# Nanobody mutations against an Acinetobacter DUF3828 protein

The target is a DUF3828 domain-containing protein from Acinetobacter.

Target sequence: MKKILIACSIFFYAHSTFAAVPESYVREVERISTQYSADMKFFLRSLDPKLSQFNPQQESQFCGIVKKYVDDMYKTTDENRQYLPPSAQSMTKQNVIDKVMLSPEMQLLKKYNIQCDLK

Starting nanobody, numbered sequentially along its chain: QVQLVETGGGLVQPGGSLRLSCTASGFSIDDWNMNWVRQAPGKGLEWLSRIYWFDGVTKYADSVKGRFTISRDNAKNTLYLQMNSLQPDDTAVYFCARSPNLTVPPLSDIISWGQGTQVTVSS

Modelled complex:
């Protein structure tokens, strides 16, 4: 295997979007996404495969992970709105929520009849 | 360090097939949504395909649906793109990319990229 480029931060920056955005914004998006993936994976691994319903603590944990992602992602994107392409300049928190609700793990909301307050 | 390395590109005749590979290090590909994107000469990035971490469901852009297949081998930490019925318009640098589960376009959808592999479809 031949390595051509090693510098991780330069590598990410050079290939992220072809748009000039602050490196701090890119790092924050990565931090938020990594935290969500880690938290959600840990939570899902803790579930009994035959579980028929979440208890209140499980609902709070699931909804809390999702809400934190929504809040953090919207905040950093709103703070950096000027760097977004024109098609994304009008993005709202509801748009973030709508995209979140399309993720496959949100099937658990219907399966276990869970309501998360994401607004 | 997060690293994605694409291989398998090359020259192929119209109608031919190629399989691209993307080996990941520094993270597990089964924890992330993984994607293929391409950039034709002088053009912007075009998203092609995604495989979701949660359930392994796949999605495709209309331009490649039915011809391209995304898959992964979690044990080898490797993502694949099988490309069939290649045409000259498929000539591009192909990148694998990881993205968060949840995104606002366009930056937050893709956060890590490979270096790319050239695919040239020419008679």
């Amino acid at each position: 295997m031949k390595k051509i480029l090693i510098a991780c931060s330069i590598f990410f920056y050079a290939h992220s979007t072809f748009a000039a955005v602050p490196e701090s914004y890119v790092r924050e998006v990565e931090r938020i996404s990594t935290q969500y993936s880690a938290d959600m994976k840990f939570f899902l691994r803790s579930l009994d495969p035959k579980l028929s319903q979440f208890n209140p603590q499980q609902e709070s944990q699931f909804c809390g992970i999702v809400k934190k992602y929504v809040d953090d992602m919207y905040k950093t994107t709103d703070e950096n709105r000027q760097y977004l392409p024109p098609s994304a300049q009008s993005m709202t928190k509801q748009n973030v929520i709508d995209k979140v609700m399309l993720s496959p793990e949100m099937q658990l909301l219907k399966k276990y009849n869970i309501q998360c307050d994401l607004k | 360090q997060v690293q994605l390395v694409e291989t398998g590109g090359g020259l192929v005749q119209p109608g031919g097939s190629l399989r691209l590979s993307c080996t990941a290090s520094g993270f597990s590909i089964d924890d992330w949504n993984m994607n293929w994107v391409r950039q034709a000469p002088g053009k912007g990035l075009e998203w092609l395909s995604r495989i979701y971490w949660f359930d392994g469901v796949t999605k495709y852009a209309d331009s490649v649906k039915g011809r391209f297949t995304i898959s992964r081998d979690n044990a080898k930490n490797t993502l694949y793109l099988q490309m069939n019925s290649l045409q000259p318009d498929d000539t591009a640098v192909y990148f694998c990319a990881r993205s968060p589960n949840l995104t606002v376009p366009p930056l937050s959808d893709i956060i890590s990229w490979g270096q790319g592999t050239q695919v040239t479809v020419s008679s």

All structures and binding outcomes here are computed predictions, and none comes from an experiment.

## Trial 1: W32H + I111N

Problem: What happens when W32H in CDR1 and I111N in CDR3 make two binder side chains more polar?

Solution: Predicted binding is greatly reduced. Originally, W32 rests against target S33 and I111 against target E30. The mutant cannot be placed reliably, so lost packing is only a plausible cause. The starting design remains the template, the best design so far.

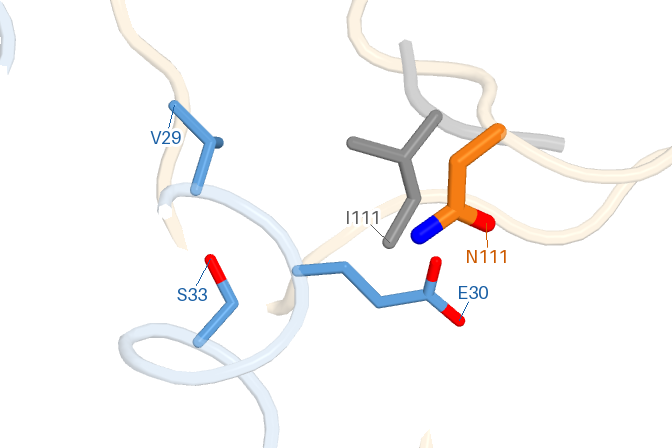
I111N is shown near target V29, E30 and S33, with the old side chain gray, the new one orange and target residues blue. In every panel, a dashed line is a polar contact in that particular model; only those that persist from model to model count as bonds in the text.

## Trial 2: F54V + T103S

Problem: How does the binder respond to smaller side chains, F54V in CDR2 and T103S in CDR3?

Solution: Predicted binding is essentially unchanged. F54 touches target L44, P104 and E105, whereas valine reaches only E105. Serine loses threonine's faint contact with target K99. As the binder shifts, its V57 meets target P104 and its N101 meets target S33, which may compensate. The template stays.

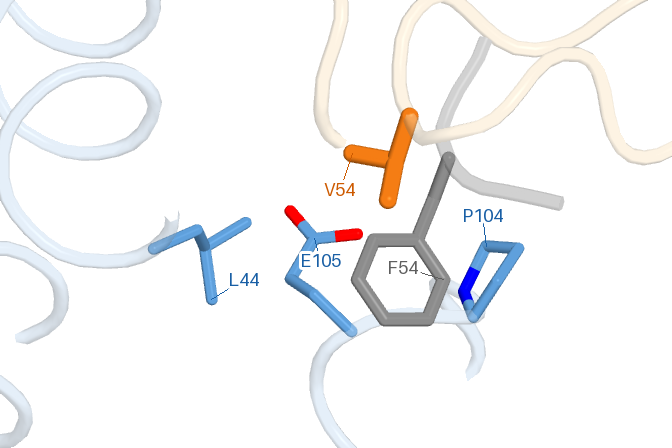
F54V is shown with target L44, P104 and E105.

## Trial 3: R98H

Problem: What does exchanging arginine for histidine do at CDR3 position 98?

Solution: It is predicted to weaken binding. R98 forms a salt bridge with target E30, which the shorter, mostly neutral histidine probably cannot maintain, although the mutant's placement is too uncertain to confirm this. R98 is kept.

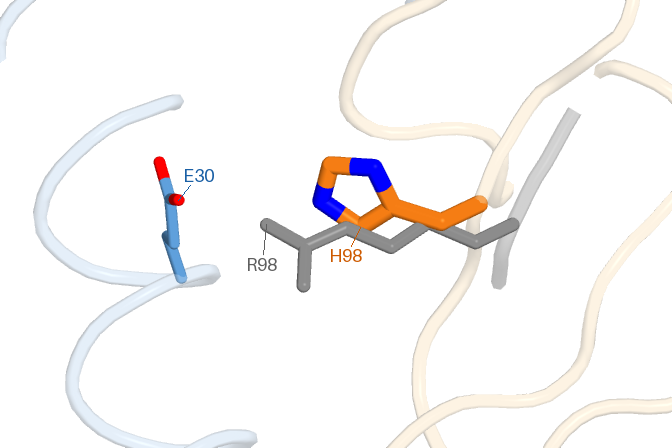
R98H is shown with target E30.

## Trial 4: N101P + L102V

Problem: What follows from the neighbouring CDR3 mutations N101P + L102V?

Solution: Predicted binding is improved, and this becomes the template. P101 keeps asparagine's contact with target Y36 and adds S33. V102 retains the backbone hydrogen bond to target Y69 and the packing against Y69 and V100, while trading Y36 for K99. The pose moves, bringing binder P106 onto target A88. Proline may stiffen the loop favorably, but neither mutation is tested alone.

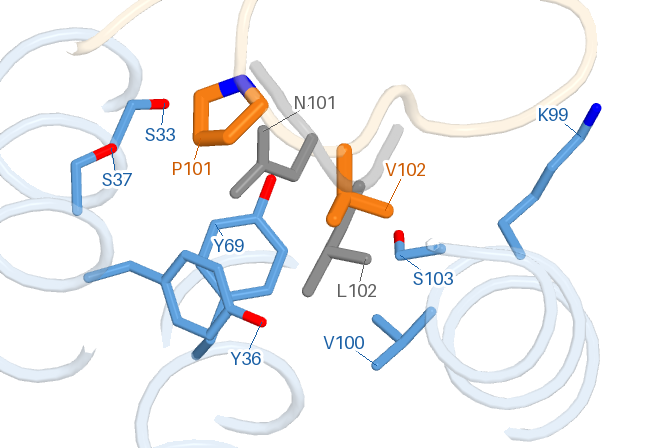
N101P + L102V is shown with target S33, Y36, Y69, K99 and V100.

## Trial 5: W53N

Problem: How does asparagine compare with tryptophan at CDR2 position 53?

Solution: W53N is predicted to weaken binding. Tryptophan spreads across target Y36, S37, M40 and K41, while asparagine only grazes S37 in an altered pose. A small amide seems unable to cover this stretch of helix, and the template keeps W53.

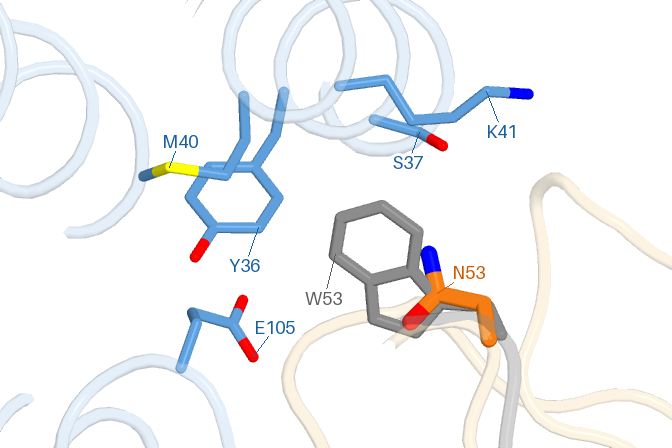
W53N is shown with target Y36, S37, M40 and K41.

## Trial 6: Y52F + V102L

Problem: What if Y52F removes a CDR2 hydroxyl while V102L returns leucine to CDR3?

Solution: The pair is predicted to strengthen binding greatly, and both mutations enter the template. F52 contacts target P104, as tyrosine does. L102 stays against target Y69 and V100 and gains Y36 and E105, giving up K99 and the backbone hydrogen bond to Y69.

In the shifted pose, binder W53 leaves target S37 to touch and hydrogen-bond with E105. Binder I111 gains target V29, and binder P106 loses target A88. This rearrangement may underlie the gain, which cannot be assigned to either mutation.

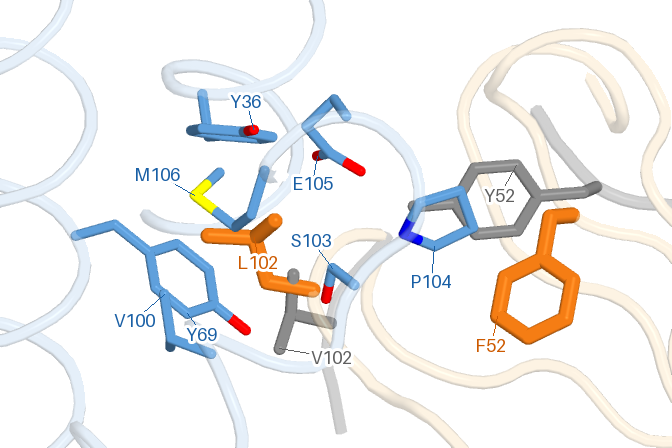
Y52F + V102L is shown with target Y36, Y69, V100, P104 and E105.

## Trial 7: D31E + L102D

Problem: How does the binder fare with a longer acid in CDR1 and a new one in CDR3?

Solution: Predicted binding falls sharply. E31 still engages target S37 but lacks D31's salt bridge to target K41. D102 hydrogen-bonds with target Y69 and pairs with the charge of K99, yet loses leucine's packing against Y36, Y69 and E105. Binder W53 also loses its hydrogen bond to target E105. The new polar contacts may not repay the cost of stripping water from aspartate. Neither mutation is kept.

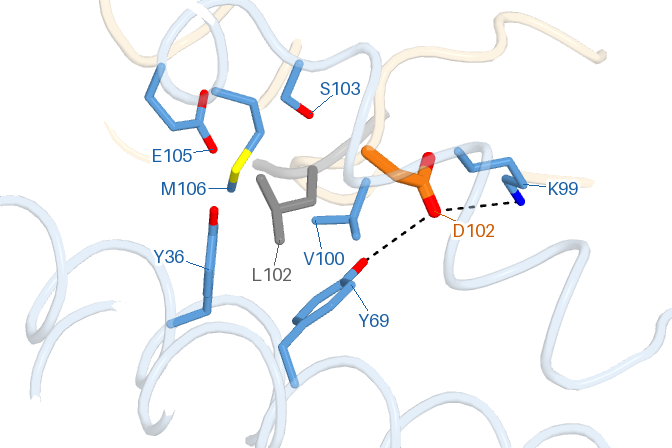
L102D is shown with target Y36, Y69, K99 and V100.

## Trial 8: V57W + L102Y

Problem: What do large aromatic side chains do at CDR2 position 57 and CDR3 position 102?

Solution: Together they are predicted to weaken binding greatly. V57 only brushes target P104, while W57 lies against P104 and Q107. Y102 exchanges target Y36 and E105 for M73 and K99. The binder moves, its W53 losing the hydrogen bond to target E105 and its I111 leaving target V29. The added bulk may displace it. The template is unchanged.

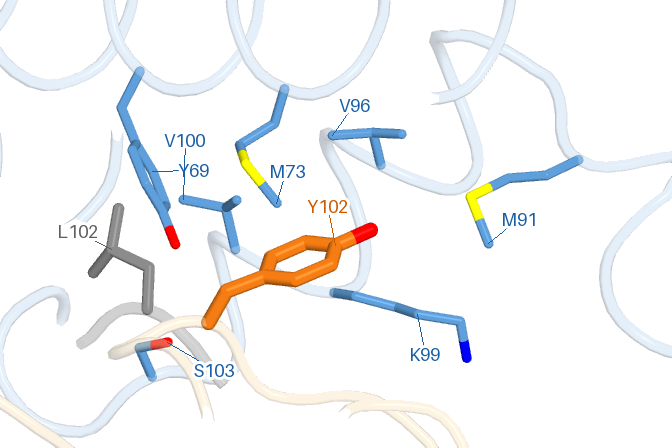
L102Y is shown with target Y69, M73, K99 and V100.

## Trial 9: D31N + L102F

Problem: What results when D31N neutralizes a CDR1 acid and L102F adds a ring to CDR3?

Solution: Predicted binding is much reduced, so both are dropped. N31 replaces the salt bridge to target K41 with a hydrogen bond. F102 keeps leucine's partners and adds target S103 and M106, while binder I111 slips off target V29. Lost charge, extra bulk or both could be responsible.

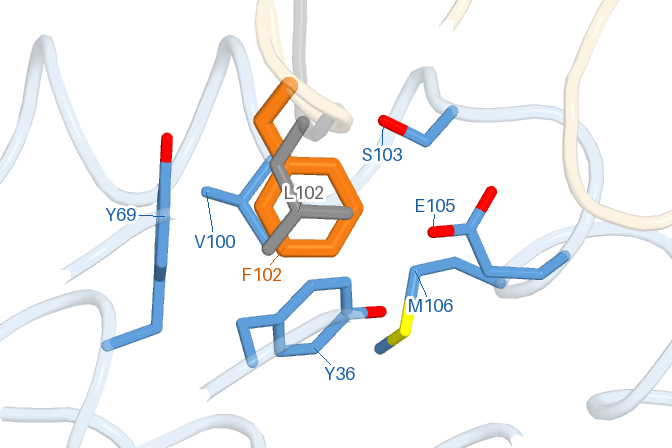
L102F is shown with target Y36, Y69, S103 and M106.

## Trial 10: D30W + P106Y

Problem: What is the effect of D30W in CDR1 combined with P106Y in CDR3?

Solution: Predicted binding is reduced. W30 preserves the backbone hydrogen bond to target K41, but packing replaces the salt bridge. Neither proline nor tyrosine at binder position 106 touches the target steadily, so any effect there might come through loop shape. The template stands.

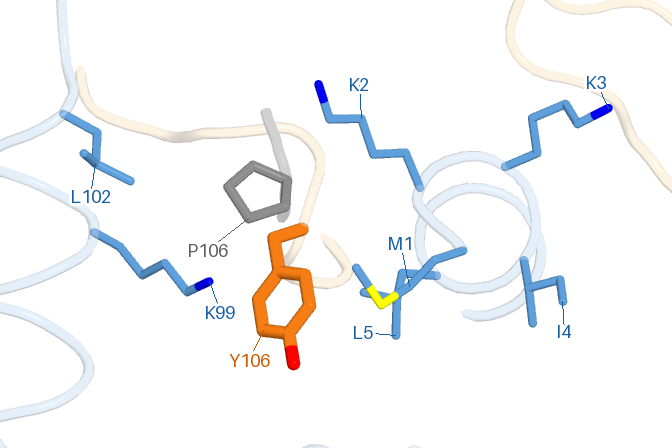
P106Y is shown with target M1 through L5, K99 and L102.

## Trial 11: L102A

Problem: What happens when binder L102 is trimmed to alanine?

Solution: The mutation is predicted to strengthen binding and joins the template. A102 still touches target Y36, Y69 and V100, though no longer E105, and binder W53 loses its hydrogen bond to that glutamate. Binder A102 and T103 now both make backbone hydrogen bonds to target S103, suggesting that the small side chain lets the loop settle closer.

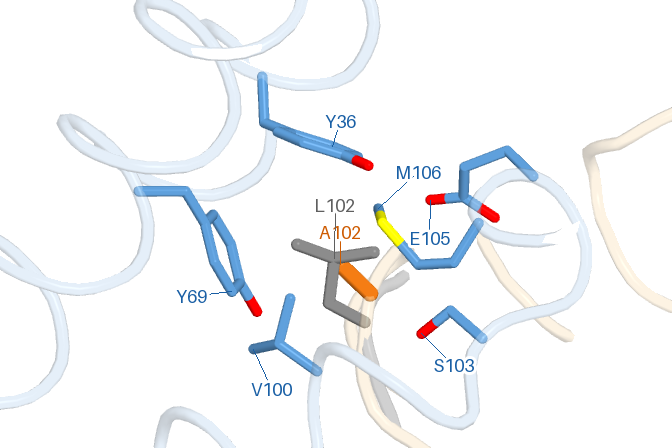
L102A is shown with target Y36, Y69, V100 and S103.

## Trial 12: W53I + I111Y

Problem: What if CDR2 gives up an aromatic side chain through W53I and CDR3 gains one through I111Y?

Solution: Predicted binding drops steeply. W53 spans target M40, K41, L44 and E105, whereas I53 meets only S37. Binder position 111 switches from target V29 to I6. Binder F54 picks up target M40 in the new pose, apparently too little to compensate. Both mutations are discarded.

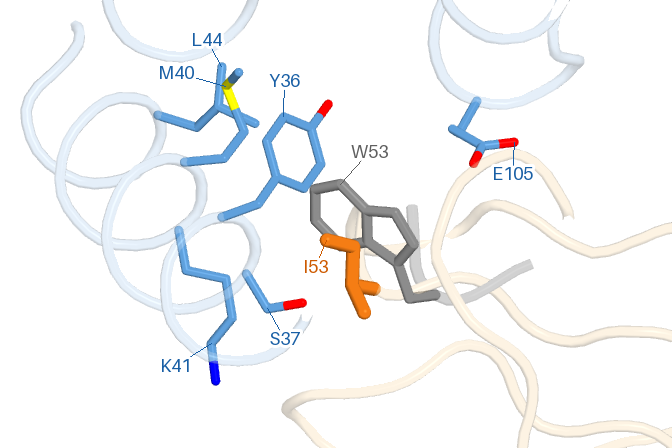
W53I is shown with target S37, M40, K41, L44 and E105.

## Trial 13: A102V + I111P

Problem: How does CDR3 respond to A102V + I111P?

Solution: The combination is predicted to weaken binding greatly. V102 bonds through its backbone to target Y69, and the loop's hydrogen bonds to target S103 disappear. P111 loses isoleucine's contact with target V29. Valine is also part of the improved pair in trial 4, so it cannot simply be blamed here. The template keeps A102 and I111.

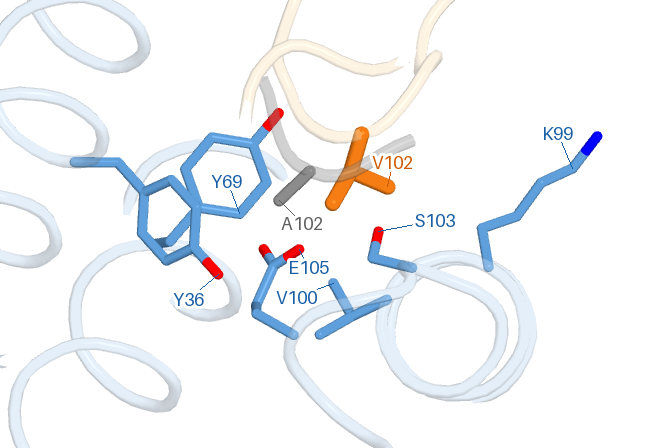
A102V is shown with target Y69, K99, V100 and S103.

## Trial 14: A102F

Problem: What does phenylalanine alone do at binder position 102?

Solution: Predicted binding is greatly reduced. The ring keeps alanine's packing partners and extends to target S103, E105 and M106, but the backbone hydrogen bonds to S103 vanish. Binder W53 regains its hydrogen bond to target E105 yet leaves L44, and binder V57 leaves target P104. The ring probably props the loop away, so A102 stays.

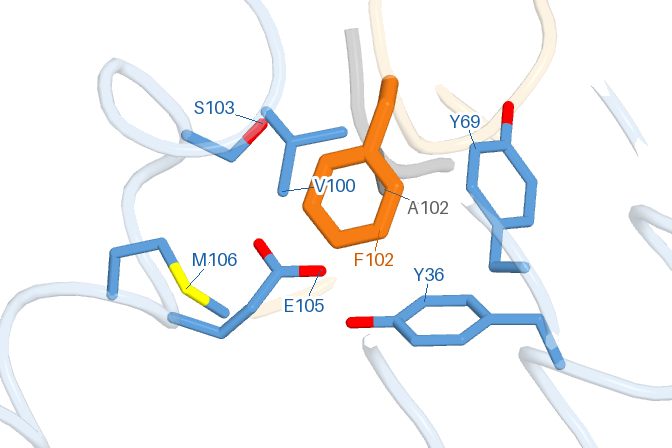
A102F is shown with target Y36, Y69, S103, E105 and M106.

## Trial 15: S112I

Problem: What comes of making CDR3 position 112 hydrophobic?

Solution: S112I is predicted to weaken binding and is not kept. Serine has no stable target contact, and isoleucine merely skims target V26. The pose shifts, and binder P100 gains target M73. These contacts do not explain the decline.

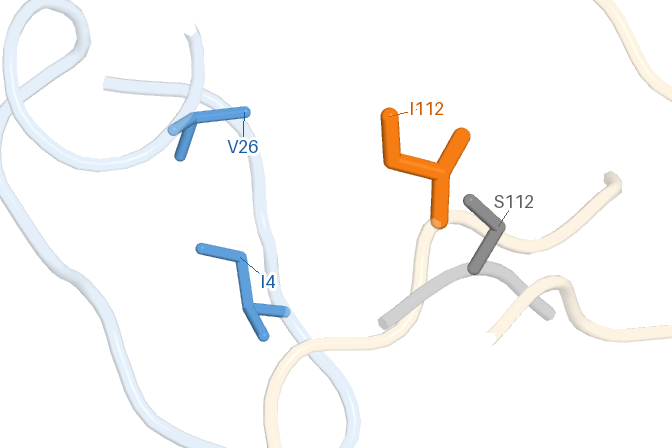
S112I is shown with target I4 and V26.

## What the target wants from a binder

The best design is the template from trial 11, carrying Y52F + N101P + L102A. Its predicted binding is much stronger than the starting design's, and its interface is modelled with confidence.

Final sequence: QVQLVETGGGLVQPGGSLRLSCTASGFSIDDWNMNWVRQAPGKGLEWLSRIFWFDGVTKYADSVKGRFTISRDNAKNTLYLQMNSLQPDDTAVYFCARSPPATVPPLSDIISWGQGTQVTVSS

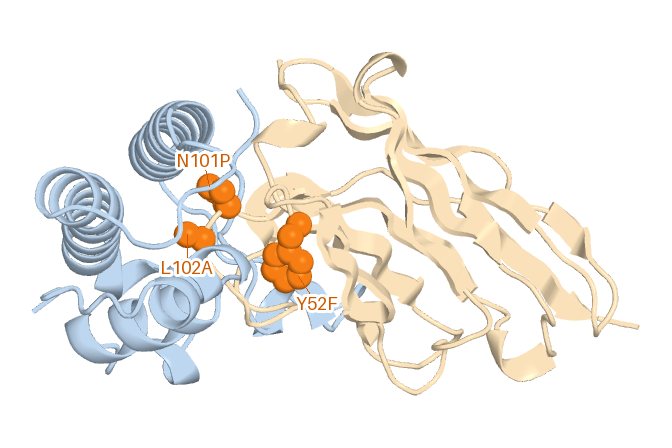
The whole final complex is shown with the target pale blue, the binder pale orange and the side chains of Y52F + N101P + L102A as orange spheres.

The predictions favor an aromatic CDR2, with W53 against target M40, K41, L44 and E105, and F52 and F54 around target P104. Of these, F54 appears replaceable by valine, at least alongside T103S. They also favor complementary charges: binder D30 and D31 for target K41, and binder R98 for target E30. Binder W32, P101 and I111 supply nonpolar packing from target V29 to Y36. Among all these positions, only W53 and R98 are tested singly.

At binder position 102, the predictions prefer alanine to leucine or phenylalanine. It fits against target Y36, Y69 and V100 while the loop hydrogen-bonds to target S103. Variants with an aromatic or acidic residue there fare worse, as do those that shrink binder W53, remove a salt bridge, or replace binder I111 or S112. Touching more of the target does not by itself improve predicted binding.